# Mutations in a minibinder against a Salmonella LysR regulator

The target was a LysR family transcriptional regulator from Salmonella enterica.

Target sequence: MLWFQWPPLNNRSIVCTHFNRLECILVCSENHPRLGDTATIDEILQESFTQLVSRATGMKEYHSLIDDVLGERIIGLRSKSVMTIANSISSTELIGFLPQTFVDYYSSSIKLKKVATPFTIAPIQFYLMYNRASLNNSGFAELIEHITKKR

Starting minibinder: MSKPEQIRVLVLRLVDLVSRQLFEPSDETRRQIRETMAEIRALAREMGFRISLVTPEHDDESIGDFRPPGGLLIDPDLN

Co-folded model of the target and the binder:
């Protein structure tokens, strides 16, 4: 049994190990009038933000991670669509956090500037989970060993 | 490339697709997730075990239309 889960299950029969993570980065338009390639917390907090609206459980944790670092912010756009958010950031003075994989994937069509920050947003964690008894199968044990070996 | 490495590559692809579905749900991404799972299952079967995707039990918000804390369940059969 292999699982991906935001919060780890607390079950002694289930092995839970860190597997991968989703990084989010701060972005603004390439021509943003105030922010360069780096910014201080004060500079960031003076700007108006986008916010991704979702009912997914993982998105509540994502918003909580940002709130833990920055606290209250001016929200200038809320949207359920990451694409709407990205296009709005690229064409306005709004700033926001987007998944690094999204920014990289669309970089040829949506021009965004990555803004280095003096803080780190904790990444969204993905866990590999399996039943401990499944390691009695040698094929499965080989697979787990291979997947969990460092890259 | 060995079967364990092929499965590892597909699992990483699955994580990417699941993350994309979280932020930008679409029918195309859902289809790609299903196809990637089928490839993983086929390779695991060749290694002598079965893989099932298991989602965690939902809470009050329930698991949404697409939920990234799903799991890959591997239920190995002894040969």
């Amino acid at each position: 049994m292999l699982w991906f889960q935001w919060p780890p299950l607390n079950n002694r029969s289930i092995v839970c190990t860190h597997f991968n993570r989703l990084e989010c980065i701060l972005v603004c338009s390439e021509n943003h009038p105030r922010l360069g390639d780096t910014a201080t917390i004060d500079e960031i907090l003076q700007e108006s933000f986008t916010q991704l609206v979702s009912r997914a459980t993982g998105m509540k944790e994502y918003h909580s991670l940002i709130d833990d670092v920055l606290g209250e912010r001016i929200i200038g756009l809320r949207s359920k669509s990451v694409m709407t958010i990205a296009n709005s950031i690229s064409s306005t003075e709004l700033i926001g956090f987007l998944p690094q994989t999204f920014v990289d994937y669309y970089s040829s069509s949506i021009k965004l500037k990555k803004v280095a920050t003096p803080f780190t947003i904790a990444p969204i964690q993905f866990y590999l989970m399996y039943n401990r008894a499944s390691l009695n199968n040698s094929g499965f044990a080989e697979l787990i060993e291979h997947i969990t070996k460092k890259r | 490339m060995s079967k364990p490495e092929q499965i590892r590559v597909l699992v990483l692809r699955l994580v990417d697709l699941v993350s994309r579905q979280l932020f930008e749900p679409s029918d195309e991404t859902r289809r790609q997730i299903r196809e990637t799972m089928a490839e993983i299952r086929a390779l695991a079967r060749e290694m002598g075990f079965r893989i099932s995707l298991v989602t965690p039990e939902h809470d009050d918000e329930s698991i949404g239309d697409f939920r990234p804390p799903g799991g890959l369940l591997i239920d190995p059969d002894l040969n």

None of these binders was made or tested; all structures and binding effects are predictions.

## The first helix and the loops

Round 1 combined R8H and F23H. Binder R8 had lain against target H146, I147 and the like-charged R151, and F23 among target L22, L52, M59, V82 and P99. The predicted effect on binding was a probable impairment. The variant could not be placed reliably. Polar histidine may have suited the hydrophobic pocket poorly, but either mutation could have been responsible.

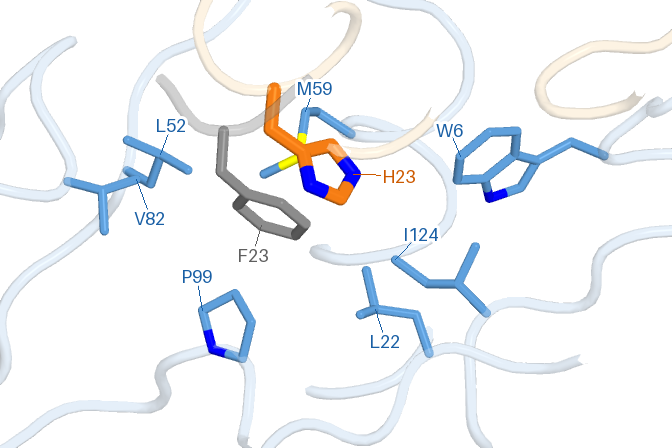
F23H near target L52, M59, V82 and P99, with the old side chain gray, the new one orange and target residues blue. Each close-up shows one of several predicted models, with close polar atoms joined by dashes; only those that persist from model to model count as bonds in the text.

Round 2 made loop mutations E24L and S62L. Binder E24 had hydrogen-bonded to the backbone of target V82 and M83, while S62 had no consistent partner. In this variant, the predicted interaction was preserved. Its placement was uncertain, leaving no structural explanation, and the starting design was kept.

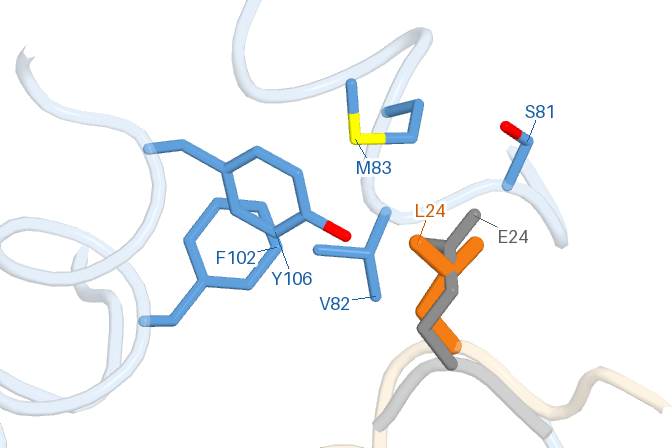
E24L beside target S81, V82 and M83.

## The strands and the helix contacts

Round 3 introduced V54I in the binder's first strand and D75V in its second. V54 had made no lasting contact, and D75 had grazed target M1. Versus the best design so far, the variant was predicted to bind better, and both mutations were carried forward. The binder shifted, bringing V75 just within reach of target Y127 and M129, while I54 stayed off the interface. Valine favors strands more than aspartate does, which may have helped, though neither mutation was isolated.

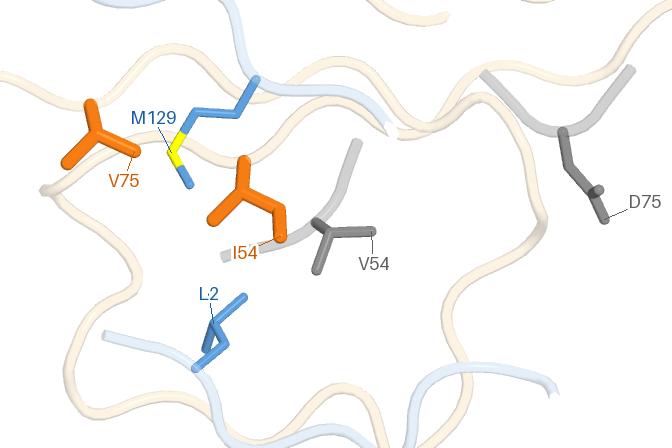
D75V and V54I, with target L2 and M129.

Round 4 paired S19K with F23I in the first helix. Binder S19 had brushed target L22 and F126, and F23 had filled its pocket. On assessment, the variant was predicted to perform like the best design so far. In a shifted pose, K19 hydrogen-bonded to target N20 and the R21 backbone, while I23 left the pocket for target F102. Gains and losses may have cancelled.

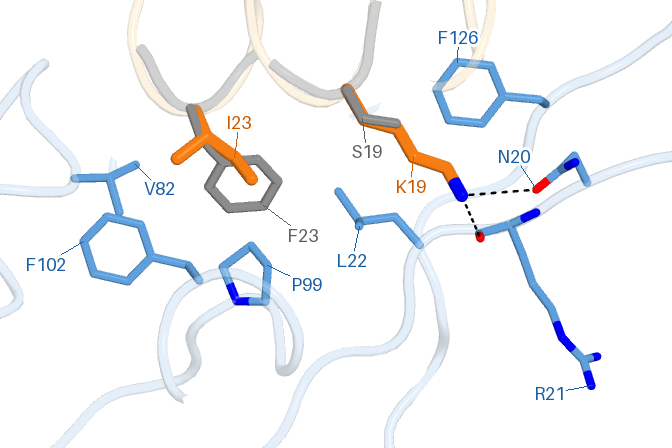
F23I and S19K near target N20, R21, L22 and F102.

Round 5 placed L72M and P76E in the second strand. Binder L72 had only skimmed target L128 and M129, and P76 target I124 and Q125. As a result of these mutations, much predicted affinity was gained, and both were retained. The binder moved again: M72 nestled against target W6, Y127 and M129, and E76 lightly met target F140. Flexible methionine probably suited that hydrophobic surface, and removing proline may have eased strand pairing, but their shares could not be separated.

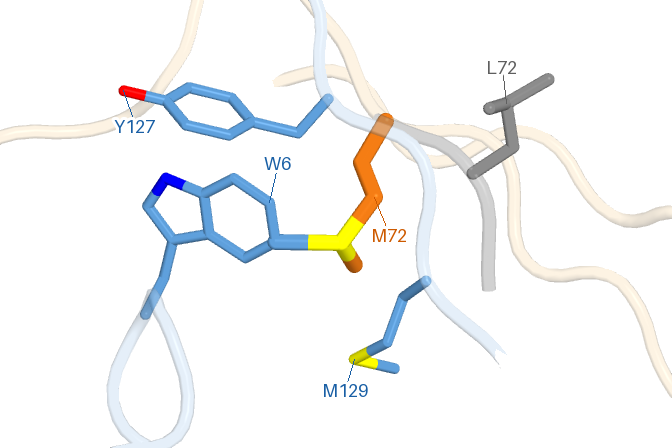
L72M among target W6, Y127 and M129.

Round 6 tried V18F in the helix and P56E in a loop. Binder V18 had rested on target F126, and P56 had grazed target T57 and G58. With these swapped in, the binder was expected to bind just like the best design so far. F18 still met target F126 and E56 only brushed target T57, so the added bulk apparently offered little.

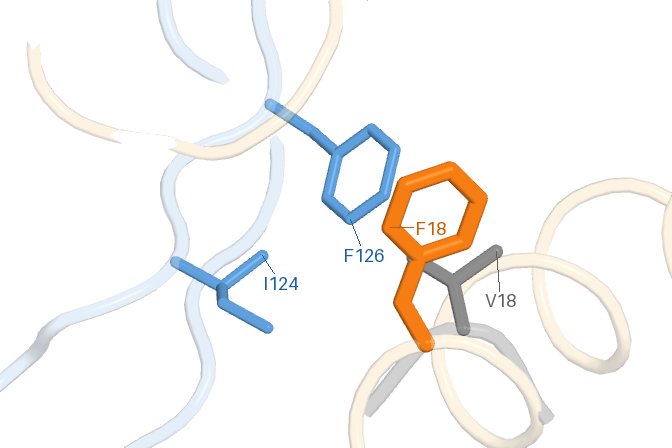
V18F next to target I124 and F126.

## Position 75 and the pocket around position 23

Round 7 tested V75E alone. Binder V75 had by now formed a backbone hydrogen bond with target M129 and lain against target F140 and I144. The computed effect on binding was a probable impairment. The pose changed, and E75 lost the backbone bond, keeping only slight contact with target F140. A carboxylate was likely a poor match for this nonpolar patch.

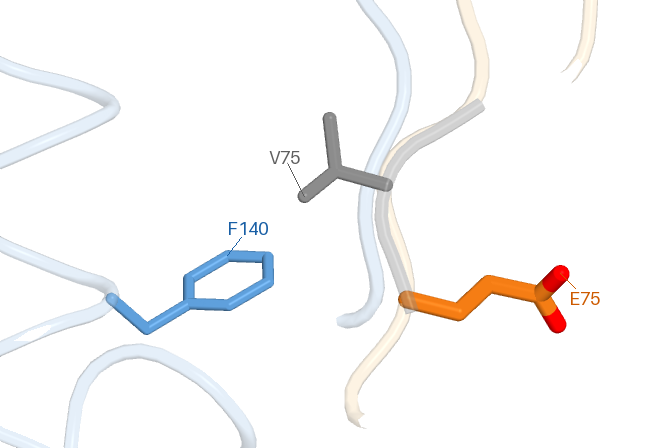
V75E beside target F140.

Round 8 combined F23D and P56L. Binder F23 had been enclosed by target L22, C24, L52, M59, V82, P99 and I124, while P56 had skimmed target T57 and G58. In this variant, the modelled interaction was weakened. D23 scarcely reached target V82 and P99, and L56 grazed target G58. Replacing the ring with a small charged group was the likelier cause, although it was not isolated.

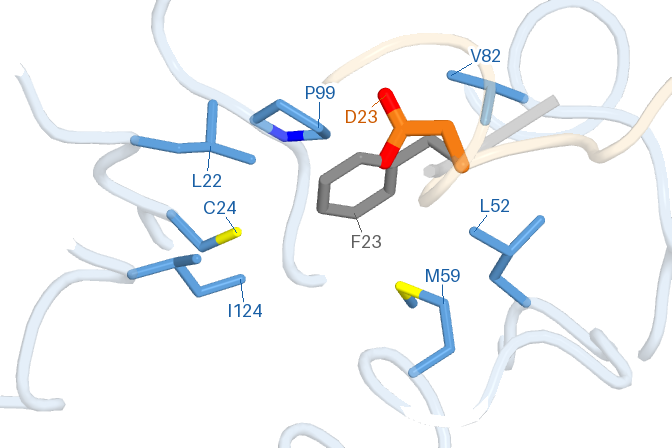
F23D amid target L52, M59, V82, P99 and I124.

Round 9 made L22M in the helix and V75A in the strand. Binder L22 had leaned on target I124, and V75 on target F140 and I144. Versus the best design so far, the variant was predicted to bind far worse. M22 still met target I124. A75 kept the backbone bond but lost target I144, and binder G70 lost its backbone bond to target Q125. Alanine may have underfilled the patch, though L22M could also have contributed.

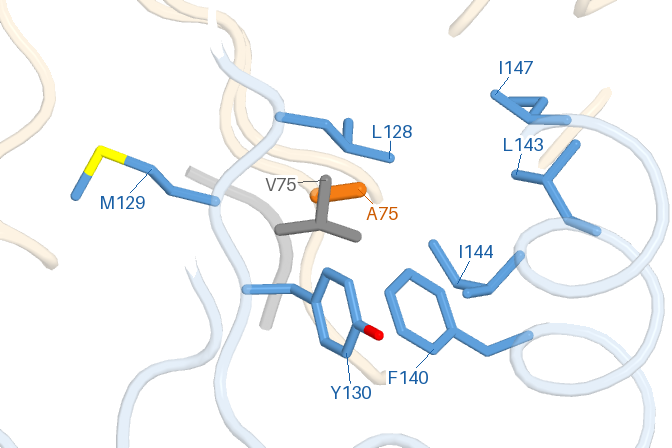
V75A near target M129, F140 and I144.

## The second strand and its surroundings

Round 10 paired E61D with L73I. Binder E61, in a loop, had no regular partner; L73 had touched target F19 and bonded through its backbone to target Y127 and M129. The variant's computed performance matched that of the best design so far. I73 kept these contacts and added target L128, while D61 stayed clear, as might be expected of conservative changes.

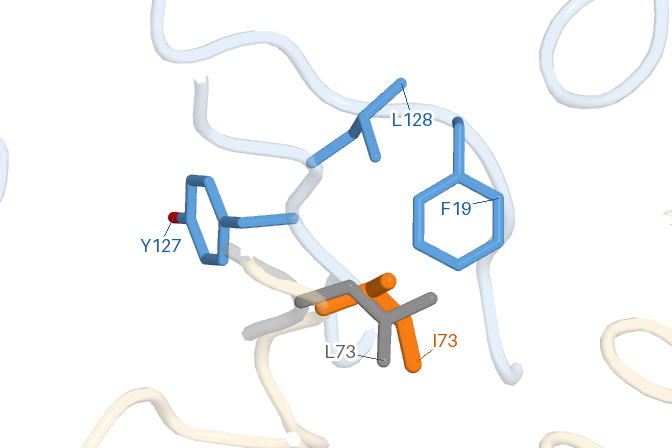
L73I with target F19, Y127 and L128.

Round 11 introduced F23V and M72F. Binder F23 had occupied its pocket, and M72 had lain on target W6, Y127 and M129. Predicted affinity was neither gained nor lost as a result. V23 retained only target M59 and P99, and F72 exchanged target W6 for P8. Both positions stayed hydrophobic, which may have sufficed, although one mutation could have offset the other.

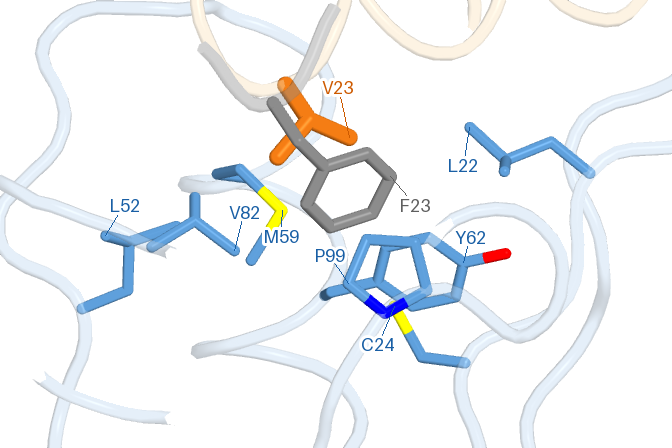
F23V near target L52, M59, V82 and P99.

Round 12 tested D77E at the far end of the strand. Binder D77 had hydrogen-bonded to target N137 and touched F140. With glutamate swapped in, the binder was expected to bind as before. E77 kept both contacts and added a hydrogen bond to target S134, which perhaps gained little in competition with water.

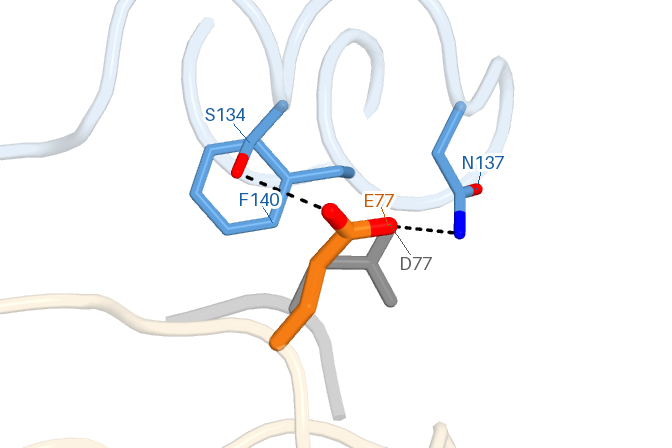
D77E beside target S134, N137 and F140.

Round 13 combined D60L and L73Y. Binder D60, in a loop, had lacked a stable contact, whereas L73 had met target F19 and paired with target Y127 and M129. The predicted effect was a probable impairment, and a large one. The binder shifted, with L60 grazing target T57. Y73 lay against target Y127 and M129 without the backbone bonds, and binder G71 also came unpaired. Tyrosine may have been too bulky for the paired strands.

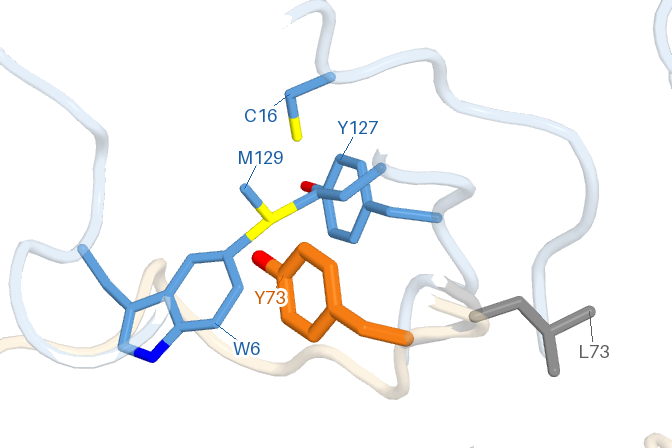
L73Y among target W6, C16, Y127 and M129.

Round 14 made S19L and F23R in the helix. Binder S19 had touched target L22, and F23 had sat in the hydrophobic pocket. In this variant, the computed interaction was weakened. L19 kept the same partner, but R23 left the pocket for target F102. Since I23 had done likewise without a net loss, charge may have mattered, though the accompanying mutations differed.

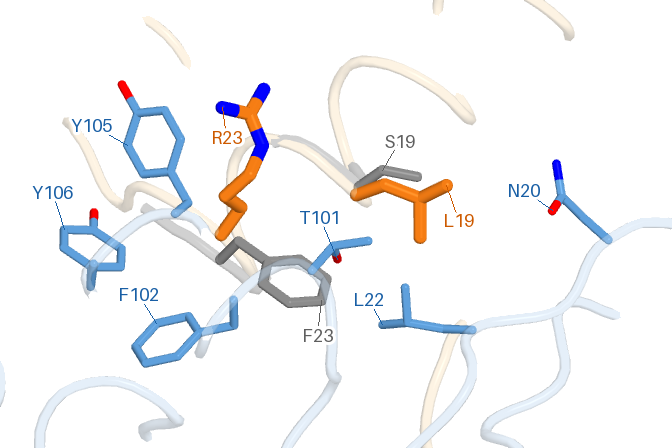
F23R and S19L near target N20, L22 and F102.

## The loops and neighboring contacts

Round 15 tested D60L alone, at a binder position with no consistent target contact. Versus the best design so far, it was predicted to bind equally well. L60 also stayed off the target, which pointed to L73Y as the main cause of the loss in round 13.

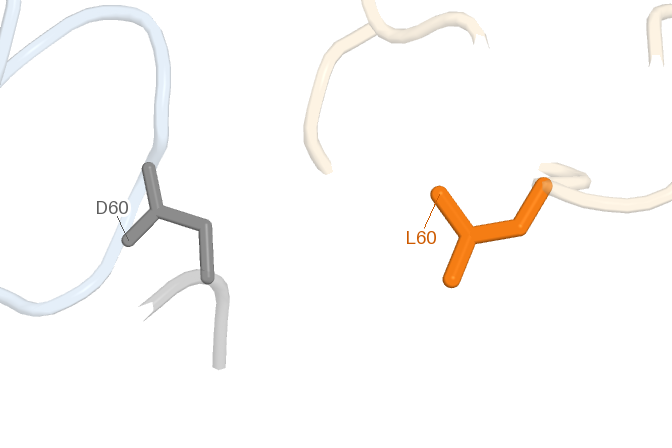
D60L, with no target residue close enough to be drawn.

Round 16 tested P56D. Binder P56 had made only glancing contact with target T57 and G58. This variant was predicted to outperform the best design so far, and replaced it. D56 settled against target A56 and T57, hydrogen-bonding to both the side chain and backbone of T57. The short carboxylate probably fitted where the longer glutamate of round 6 had made only marginal contact.

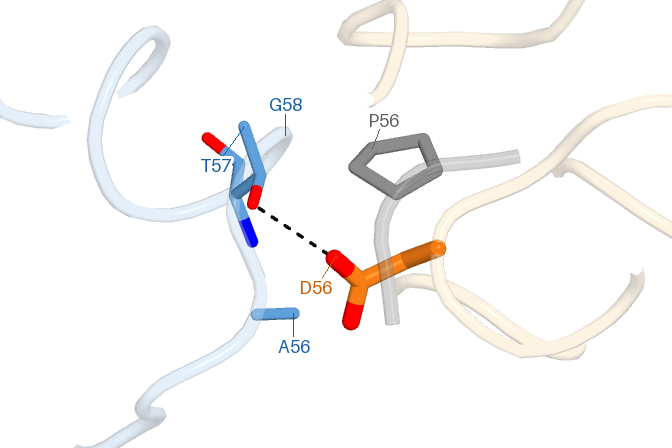
P56D beside target A56, T57 and G58.

Round 17 tried L73M, where the binder's leucine had touched target F19 within the paired strand. No predicted affinity was gained or lost as a result. M73 preserved the backbone bonds to target Y127 and M129 and added contact with L128. Like isoleucine, methionine seemed compact enough to leave the pairing intact.

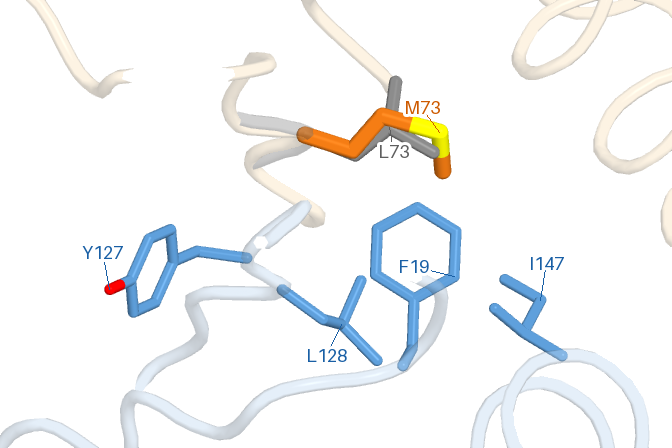
L73M with target F19, Y127, L128 and I147.

Round 18 paired E5S in the helix with I63M in a loop. Binder E5 had rested on target H146, and I63 had no lasting partner. With both swapped in, the design ended up a weaker binder in the prediction. S5 hydrogen-bonded to target H146 and M63 reached target F4, so these contacts did not explain the loss.

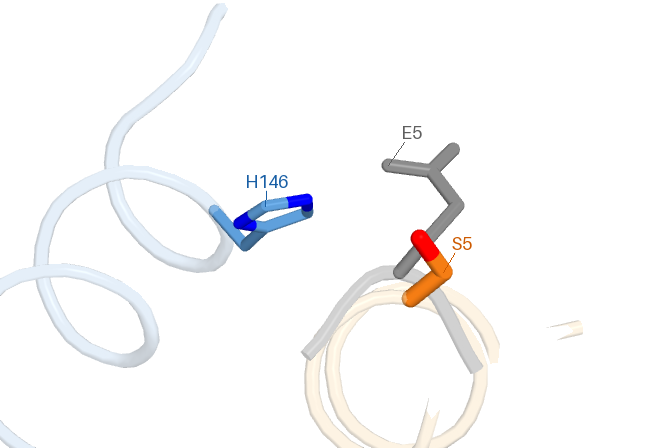
E5S next to target H146.

## The interface as a whole

The best design came from round 16 and carried V54I, P56D, L72M, D75V and P76E. It was predicted to bind far better than the start, with a confidently modelled interface.

Final minibinder: MSKPEQIRVLVLRLVDLVSRQLFEPSDETRRQIRETMAEIRALAREMGFRISLITDEHDDESIGDFRPPGGMLIVEDLN

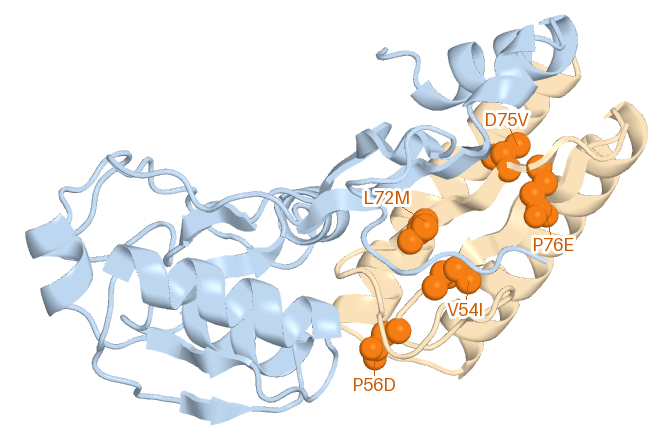
The final complex, with the target pale blue, the binder pale orange and side chains that differ from the start as orange spheres.

The predictions favored a binder segment, G70 to V75, paired through its backbone with target Q125, Y127 and M129. Along it, they favored methionine or phenylalanine at 72, leucine, isoleucine or methionine at 73, and valine at 75 against target F140 and I144. Tyrosine at 73 and glutamate at 75 were disfavored, as was, less certainly, alanine at 75.

On the binder's helix, the predictions favored a hydrophobic residue at 23, where phenylalanine filled the pocket around target L52, M59 and P99; every variant with a polar or charged residue there fared worse, though each carried another mutation. Binder V11, V15 and V18 covered target F19 and F126, while I7 and F49 met target L143. Among the loop positions, the clearest predicted preference was for aspartate at 56, hydrogen-bonded to target T57.